The starting design was an antibody Fv against a phage XkdN-like protein from Paenibacillus. It sat across a target loop and the helix leading into it.

Target: MSNQDKLQKYLEKGKAGRKDDIITVSADGEDWAVRRLTTMEVRRAYELAYEEDGTAKTMFNEIDVMIVKATENDFNWNDTELLKAFHCTTKFELPPRLLENPNDYSALSQAVRNFQETKDALLKEAKNSSGKTEKQAG

Starting Fv: VH: QVQLVQSGAEVKKPGASVKVSCKASGYTITEYDINWMRQAPGQGLEWMGWIDGNSYNTKYADKFQGRVTFTLDTSISTAYMELSRLRSDDTAVYYCARLVSAKSPKDYWGQGTLVTVSS VL: DVVMTQSPLSLPVTLGQPASISCRSSQSPSLFSRFSSVHWYLQKPGQSPQLLIYKKSNRASGVPDRFSGSGSGTDFTLKISRVEAEDVGVYYCMQVLVGTYTFGQGTKLEIK

Predicted starting complex, target first:
């Protein structure tokens, strides 16, 4: 595969735009439409949750940001009465407060995280081809 | 001057709980995290988790999840670590610390609290 | 979870000679790899740990300049240019990675 072939591939991806992959996740008696996040959206979630030295900088972690971003087309996390009712200063504090039952929070958070991992076809192909992330003897 | 002073040594039986206190002075405890570590006799340091002084949010190391609880009483500037369902391998010196971060270029460690678990 | 692997675990050194301790993080390269810092501690006999080096290479206040830290990627090194009697104790590396803290096993430094 030439360098021009790789360049053309990504030029075509840029022109085509991104189609959203969506799955449905049941939590707290509701169906949540979960969108697949881009690499940049996942990176931004970590930037919001952590300082560059690795210490936590806020009351929320990266998965709370990812939940909000992945479901924001299905749920209005910016509703001011909701934020007030749950005593939140930012929407990213809402997911664990809204989903108080740990099983419901876990159902949504695990689905959001796992969906990002299965969506990364290039990373999956590299892992399968190299064997670095698969079980190997020794 | 920042100082963390811990409660005294404790002897416990298996199955009991222990609650170690860590009194902070010389700074406003709601502005920083308190981390908890332990060290079994002759062994290395092990991180147990932290409590955020501002939000009271906690993070626990996986090994201790479900057995440890961190709390904070800001009226007396004191953090607490409670470890339940004690086993003999929980015998250790327990430390509280305010560790280096973007907000603090210095560490401050408590003097340590020996907890002995024996029948 | 991350494992920090120190080498050597026991380090006998002749007074006045250099010493070097390595530490390797098991973290994989990832989108969150940059939200990390590595620190070095000395625990002298009977004392609480004390910070020596923070954020890989910065000496903590009061630490002699014979101590230096370095590293790249997942590999980190603490060096002592000339070991003195007061340097005896156990040295720990510790990584902070996305809100999680991990100590190495420790390296016991002794004078031969």
């Amino acid at each position: 595969m030439s360098n021009q072939d790789k360049l053309q591939k990504y030029l075509e991806k840029g022109k085509a735009g991104r189609k959203d992959d969506i799955i449905t996740v049941s939590a707290d008696g509701e169906d949540w439409a979960v969108r697949r996040l881009t690499t940049m959206e996942v990176r931004r979630a970590y930037e919001l949750a952590y300082e560059e030295d690795g210490t936590a900088k806020t009351m929320f972690n990266e998965i709370d940001v990812m939940i909000v971003k992945a479901t924001e087309n299905d749920f209005n996390w910016n509703d001011t009465e909701l934020l007030k009712a749950f005593h939140c200063t930012t929407k990213f504090e809402l997911p664990p407060r809204l989903l108080e039952n740990p099983n419901d929070y876990s159902a949504l958070s695990q689905a959001v995280r796992n969906f990002q991992e299965t969506k990364d076809a290039l990373l999956k192909e590299a892992k399968n081809s190299s064997g670095k992330t698969e079980k190997q003897a020794g | 001057q920042v100082q963390l002073v811990q409660s005294g040594a404790e002897v416990k039986k298996p199955g009991a709980s222990v609650k170690v206190s860590c009194k902070a002075s010389g700074y406003t405890i709601t502005e920083y995290d308190i981390n908890w570590m332990r060290q079994a006799p002759g062994q290395g340091l092990e991180w147990m988790g932290w409590i955020d002084g501002n939000s009271y949010n906690t993070k626990y190391a996986d090994k201790f999840q479900g057995r440890v609880t961190f709390t904070l009483d800001t009226s007396i500037s004191t953090a607490y670590m409670e470890l339940s369902r004690l086993r003999s391998d929980d015998t250790a010196v327990y430390y509280c610390a305010r560790l280096v971060s973007a907000k603090s270029p210095k560490d401050y460690w408590g003097q340590g609290t020996l907890v002995t678990v024996s029948s | 979870d991350v494992v920090m692997t120190q080498s050597p675990l026991s380090l006998p050194v002749t007074l006045g000679q250099p010493a070097s301790i390595s530490c390797r993080s098991s973290q994989s390269p990832s989108l969150f790899s940059r939200f990390s810092s590595v620190h070095w501690y000395l625990q002298k006999p009977g004392q609480s740990p004390q910070l020596l080096i923070y954020k890989k290479s910065n000496r903590a206040s009061g630490v002699p300049d014979r101590f230096s830290g370095s590293g790249s990627g997942t590999d980190f090194t603490l060096k002592i240019s000339r070991v003195e009697a007061e340097d005896v104790g156990v040295y720990y590396c510790m990584q902070v990675l996305v809100g999680t803290y991990t100590f190495g096993q420790g390296t016991k430094l002794e004078i031969k």

Nothing was measured in the lab: structures and outcomes alike were computed predictions. Numbering runs sequentially along each chain.

Light-chain CDR-L1 laid Leu31, Phe32 and Phe35 along the target helix around Val42 and Tyr46, while its Arg34 formed salt bridges with target Glu47 and Glu52. Light-chain Ser36, Ser37, Val98 and Gly99 paired backbone to backbone with target Glu52 through Gly54. Heavy-chain CDR-H2 met target Ala56 and Met59, and CDR-H3 met target Asp53.

## Candidate 1

Following light-chain R34K, F35M and Y101F, the target was predicted to be bound worse than by the starting design, which stayed the lead. Light-chain Arg34 had paired with two glutamates, Phe35 had rested against target Tyr46, Glu47 and Tyr50, and CDR-L3 Tyr101 had grazed target Thr55. Losing a guanidinium group, a ring or a hydroxyl could each have mattered, but no reliable pose emerged to distinguish them.

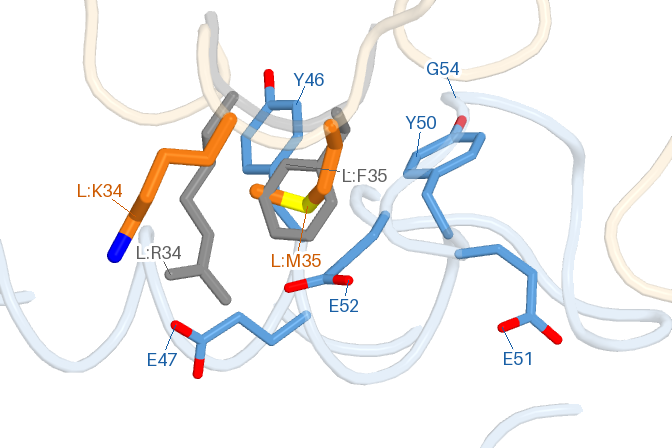
Light-chain F35M and R34K near target Tyr46, Glu47 and Glu52, with old side chains gray, new ones orange and target residues blue. Dashes in these pictures mark polar contacts in a single prediction; only those that persist from model to model count as bonds in the text.

## Candidate 2

Heavy-chain S55N with light-chain R34L, V98I and G99E hurt predicted binding badly, and the complex could not be placed with confidence. Leucine could not keep the arginine's salt bridges, and glutamate put bulk where light-chain Gly99 had bonded to target Gly54. Both made the binder more negative beside an acidic loop, a plausible but unisolated cause.

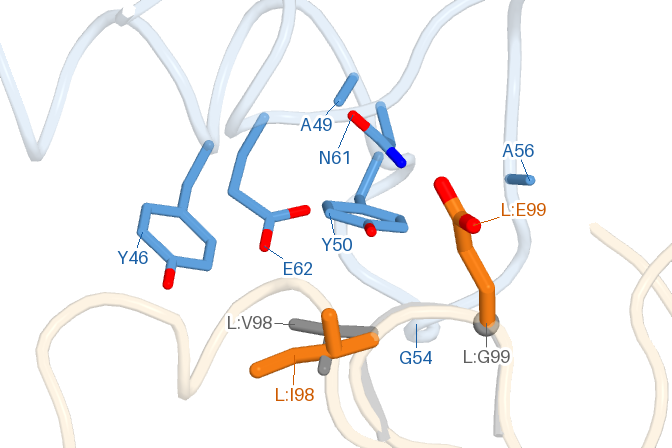
Light-chain V98I and G99E, laid onto the earlier pose, near target Tyr46, Tyr50 and Gly54.

## Candidate 3

The heavy-chain D52G, N57R and A102S variant was a keeper, predicted to bind better, and became the current lead. In CDR-H2, Arg57 retained the hydrogen bond to the target Met59 backbone, added one to the Thr58 backbone and lay against Met59 and Phe60. Its longer reach may have helped, though the mutations were not separated. Heavy-chain position 52 still had no lasting contact, and Ser102 kept the backbone bond to target Asp53.

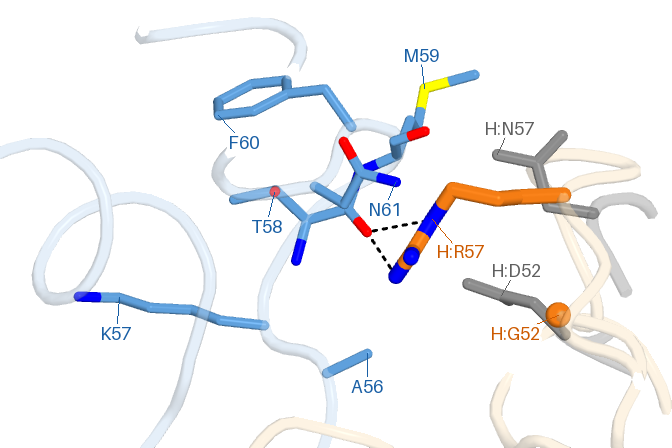
Heavy-chain N57R and D52G near target Thr58, Met59 and Phe60.

## Candidate 4

After heavy-chain R57I and K103Y and light-chain F32M, modelled binding was far worse than the current lead's, with no dependable pose. Isoleucine could not donate arginine's side-chain hydrogen bonds, and methionine replaced a ring that had leaned on target Tyr46. Heavy-chain Lys103 in CDR-H3 had no steady contact to lose.

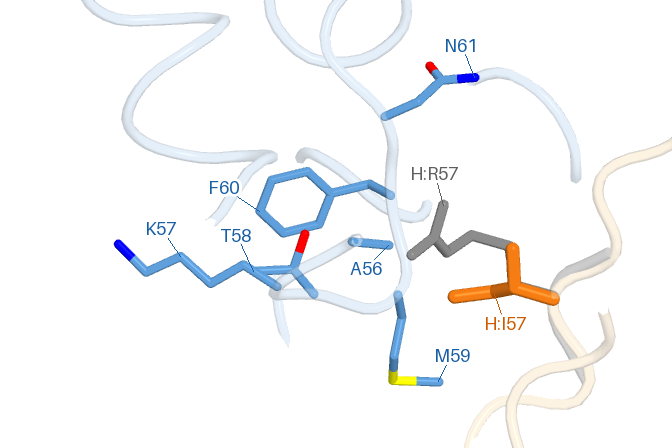
Heavy-chain R57I, laid onto the earlier pose, near target Thr58, Met59 and Phe60.

## Candidate 5

The light-chain L31I, F35I, S36E and S37M mutations sharply weakened predicted binding and left the pose uncertain. They altered both CDR-L1's cover over the target helix and the serines paired with target Glu52 and Asp53. Larger side chains, one of them acidic, may have suited that close, negatively charged stretch poorly.

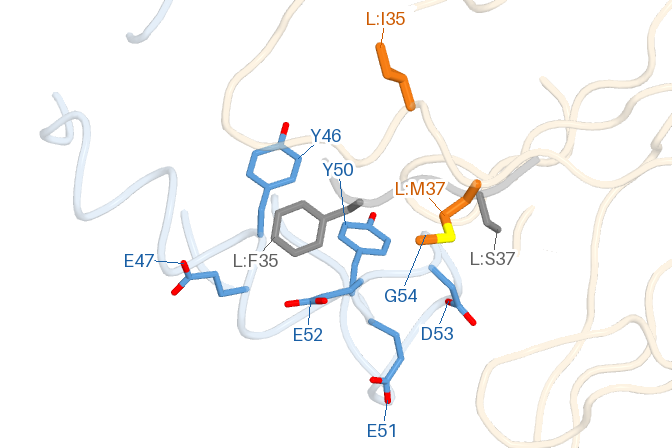
Light-chain F35I and S37M, laid onto the earlier pose, near target Tyr46, Glu52 and Asp53.

## Candidate 6

The variant with heavy-chain G53R and light-chain V98P was dropped, as it was expected to bind far worse. Heavy-chain Arg53 only brushed target Lys57, while light-chain Pro98 touched target Tyr46 and Tyr50 as valine had. Other contacts rearranged, with light-chain Phe35 leaving target Tyr50. Proline may have strained CDR-L3, but the contacts did not explain so large a loss.

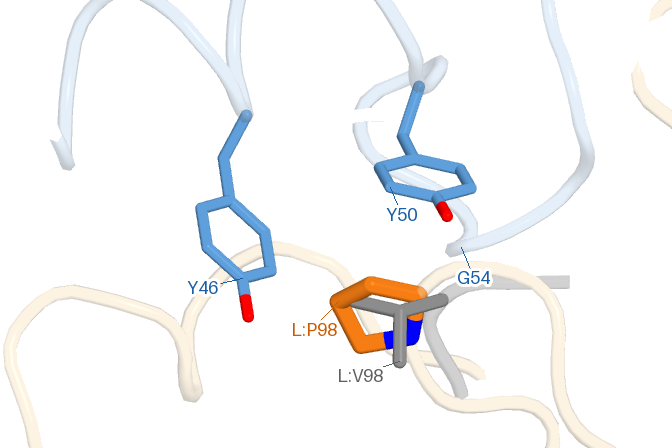
Light-chain V98P near target Tyr46, Tyr50 and Gly54.

## Candidate 7

Following heavy-chain D33A, G53R, R57N and S102N, the target was predicted to be bound better, and all four were carried forward. This time heavy-chain Arg53 paired backbones with target Thr58 and rested on Thr58 and Met59. The restored heavy-chain Asn57 gave up target Phe60 but bonded to Asn61, and Asn102 added packing against target Asp53.

Nearby, heavy-chain Tyr56 reached target Pro96 and Arg97, and heavy-chain Thr58 bonded to target Asn61. CDR-H1 Ala33 made only glancing contact. The broader CDR-H2 grip probably contributed, and Arg53 was evidently acceptable in this company.

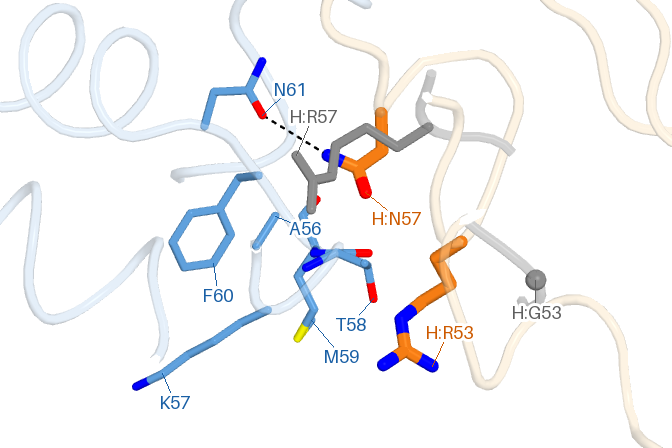
Heavy-chain R57N and G53R near target Thr58, Met59 and Asn61.

## Candidate 8

Heavy-chain A33V with light-chain F32I, S37T and G99A was neutral for predicted binding and was not kept. Light-chain Ala99 preserved the backbone bond to target Gly54 and added packing on Tyr50 and Ala56. Against that, light-chain Thr37 lost the hydrogen bonds to target Asp53, and Ile32 did not reach target Val42. Gains and losses may have cancelled.

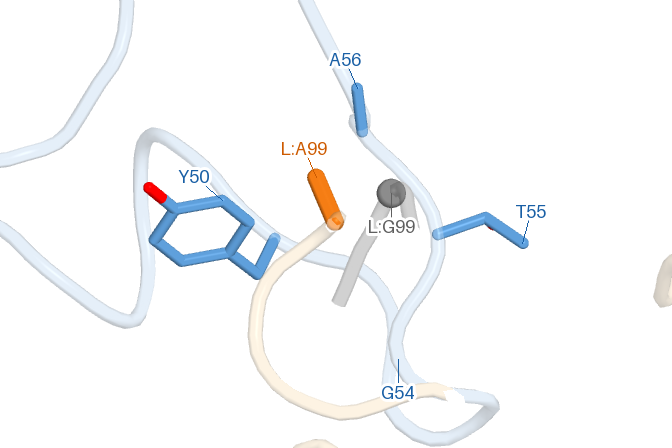
Light-chain G99A near target Tyr50, Gly54 and Ala56.

## Candidate 9

The heavy-chain A33S and light-chain S36G variant was set aside, with weaker computed binding. Light-chain Gly36 kept the backbone bond to target Glu52, but heavy-chain Ser33 lost a faint touch on target Thr58. A salt bridge from heavy-chain Lys103 to target Glu51 also disappeared, as did light-chain Phe32's contact with target Val42. Glycine may have loosened CDR-L1.

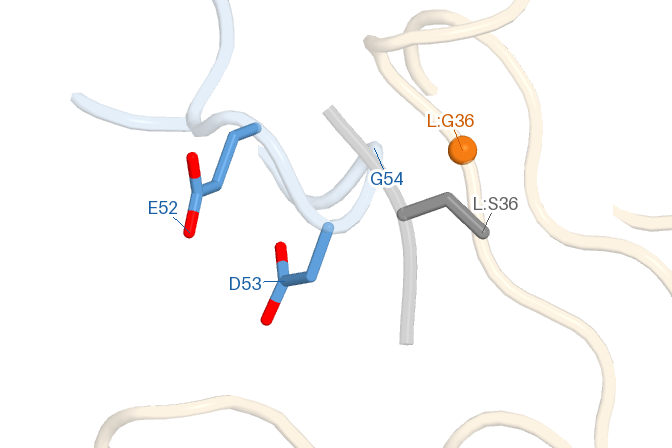
Light-chain S36G near target Glu52, Asp53 and Gly54.

## Candidate 10

With heavy-chain N57Y and N102S, the target was expected to be bound about as well as by the current lead, which stayed. Heavy-chain Tyr57 spread over target Ala56 and Thr58 through Asn61, trading hydrogen bonds to Met59 and Asn61 for one to the Thr58 backbone. Heavy-chain Ser102 lost its packing on target Asp53, perhaps offsetting the ring's wider coverage.

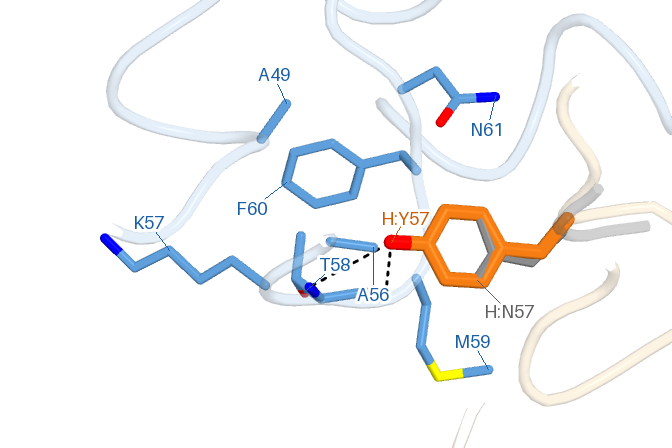
Heavy-chain N57Y near target Ala56, Thr58, Met59, Phe60 and Asn61.

## Candidate 11

Heavy-chain N54K and light-chain V98A left predicted binding about the same and were not adopted. Heavy-chain Lys54 settled on target Met59, whereas asparagine had skimmed target Glu93 and Arg97. The smaller light-chain Ala98 still met target Tyr46 and Tyr50. The pose shifted, exchanging a salt bridge to target Glu51 for one to Glu62.

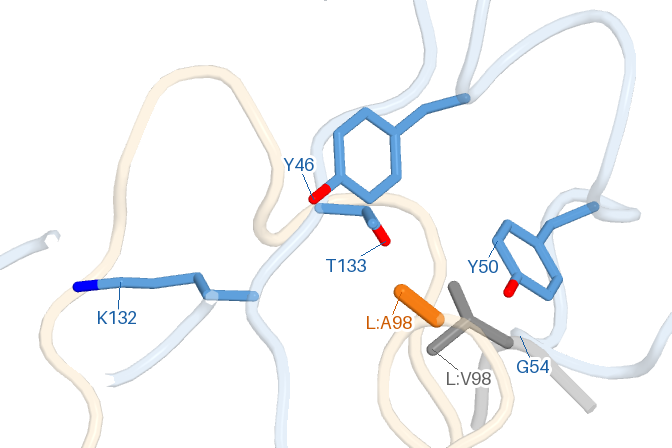
Light-chain V98A near target Tyr46, Tyr50 and Gly54.

## Candidate 12

The heavy-chain S55E and light-chain P29L variant was kept as the current lead, with better predicted binding. Neither position, in CDR-H2 and CDR-L1 respectively, held a lasting target contact before or after, and heavy-chain Asn57 lost its packing on target Met59. The contacts did not explain the gain, though an effect on loop shape was possible.

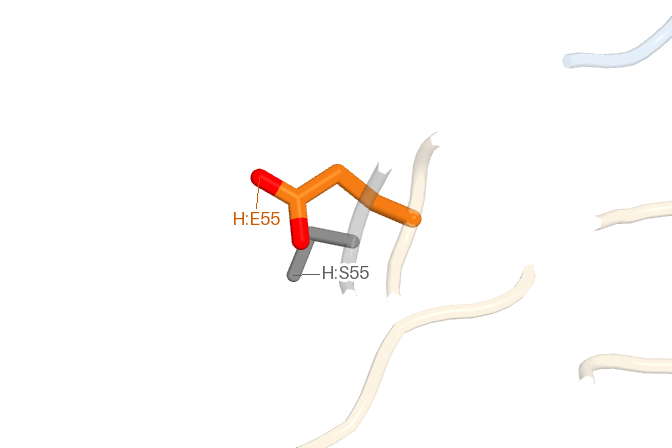
Heavy-chain S55E, with no target residue close enough to draw.

## Candidate 13

Following heavy-chain Y56L and T58D and light-chain F35L, modelled binding fell below the current lead's. Heavy-chain Leu56 held target Arg97 but lost Pro96, and light-chain Leu35 held target Tyr46 but lost Glu47. Heavy-chain Asp58 kept the backbone bond to target Asn61. Reduced packing or the added negative charge could have been responsible.

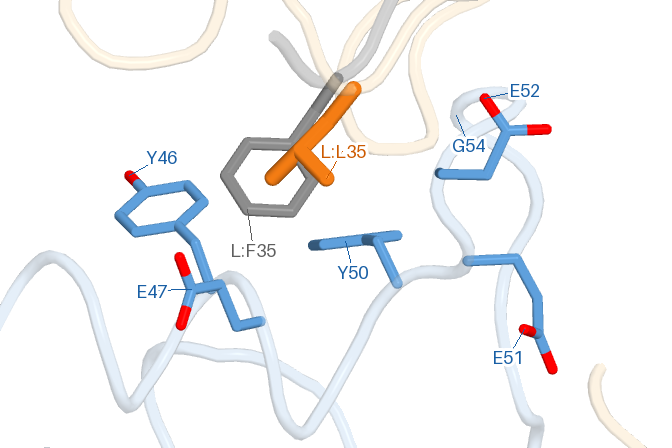
Light-chain F35L near target Tyr46, Glu47 and Tyr50.

## Candidate 14

Heavy-chain N57I with light-chain Y101H hurt predicted binding. Isoleucine lay against target Thr58, Met59 and Phe60 but lacked asparagine's hydrogen bonds to Met59 and Asn61. Histidine lost tyrosine's marginal contact with target Thr55. Neither mutation could be blamed alone.

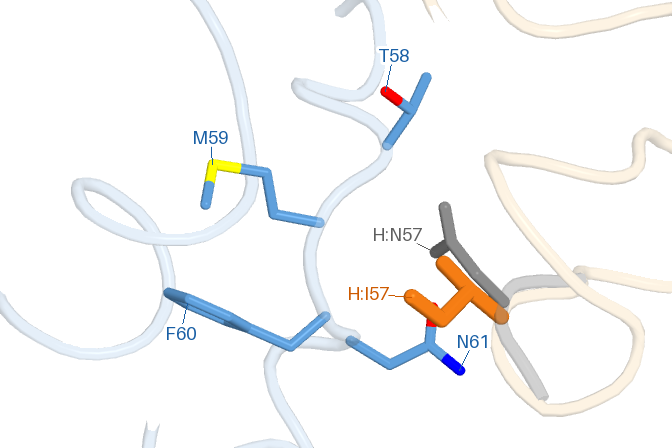
Heavy-chain N57I near target Thr58, Met59, Phe60 and Asn61.

## Candidate 15

The variant with heavy-chain E55S, N57V and S101H and light-chain F35N brought no predicted gain or loss, so the current lead stood. Heavy-chain Val57 lost the same bonds as isoleucine had, suggesting they were not essential. Light-chain Asn35 exchanged helix packing for a bond to the target Glu51 backbone. Heavy-chain His101 in CDR-H3 added a bond to target Thr55 and contact with Glu51, which may have compensated.

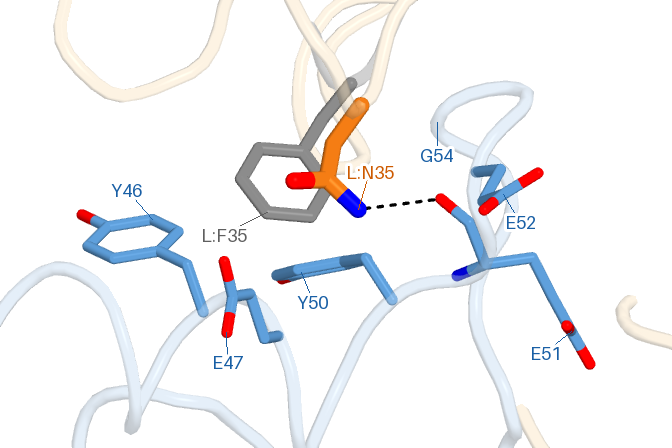
Light-chain F35N near target Tyr46, Glu47 and Glu51.

## Candidate 16

After heavy-chain N57H and light-chain S36R and Y101T, the target was predicted to be bound far worse than by the current lead. Light-chain Arg36 lost the backbone pairing with target Glu52 and only skimmed the loop, so fit may have mattered more there than complementary charge. Heavy-chain His57 bonded to the target Thr58 backbone instead of Met59 and Asn61, and light-chain Thr101 had no stable contact.

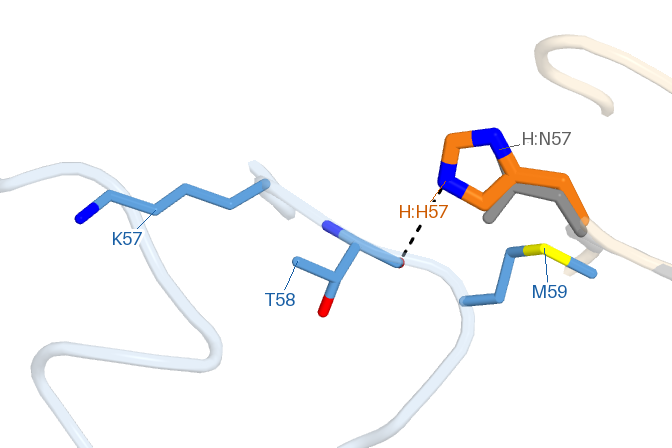
Heavy-chain N57H, with the old binder laid onto the new pose, near target Lys57, Thr58 and Met59.

## Sequence and interface

Candidate 12 was the best overall: VH: QVQLVQSGAEVKKPGASVKVSCKASGYTITEYAINWMRQAPGQGLEWMGWIGRNEYNTKYADKFQGRVTFTLDTSISTAYMELSRLRSDDTAVYYCARLVSNKSPKDYWGQGTLVTVSS VL: DVVMTQSPLSLPVTLGQPASISCRSSQSLSLFSRFSSVHWYLQKPGQSPQLLIYKKSNRASGVPDRFSGSGSGTDFTLKISRVEAEDVGVYYCMQVLVGTYTFGQGTKLEIK

It carried heavy-chain D33A, D52G, G53R, S55E and A102N and light-chain P29L. It was predicted to bind far better than the start, with moderate confidence in the modelled interface.

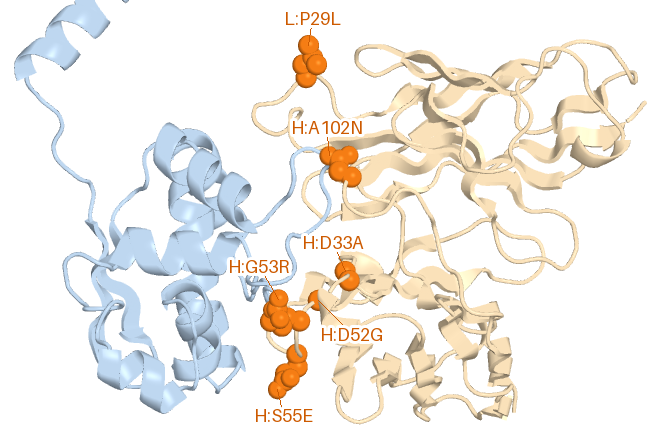
The final complex, with the target pale blue, the binder pale orange and side chains that differ from the start as orange spheres.

The predictions favored backbone hydrogen bonds to target Glu52 through Gly54, made by small residues at light-chain 36, 37 and 99. Beside them, light-chain Phe32, Phe35 and Val98 gave hydrophobic cover around target Tyr46, and Arg34 paired with target Glu47. Light-chain Ile32, Ala98 and even a hydrogen-bonding Asn35 were each tolerated alongside other mutations.

On the heavy chain, they favored a broad CDR-H2 contact: Trp50 on target Ala56, Arg53 and Asn57 along target Thr58 to Asn61, and aromatic Tyr56 on target Pro96 and Arg97. CDR-H3 Asn102 added a hold on target Asp53. Heavy-chain position 57 accepted several kinds of side chain.

They disfavored every combination that replaced light-chain Arg34, Ser36 or Tyr101, and those with proline at light-chain 98 or glutamate at 99. Since no mutation was tried alone, these remained inferred risks.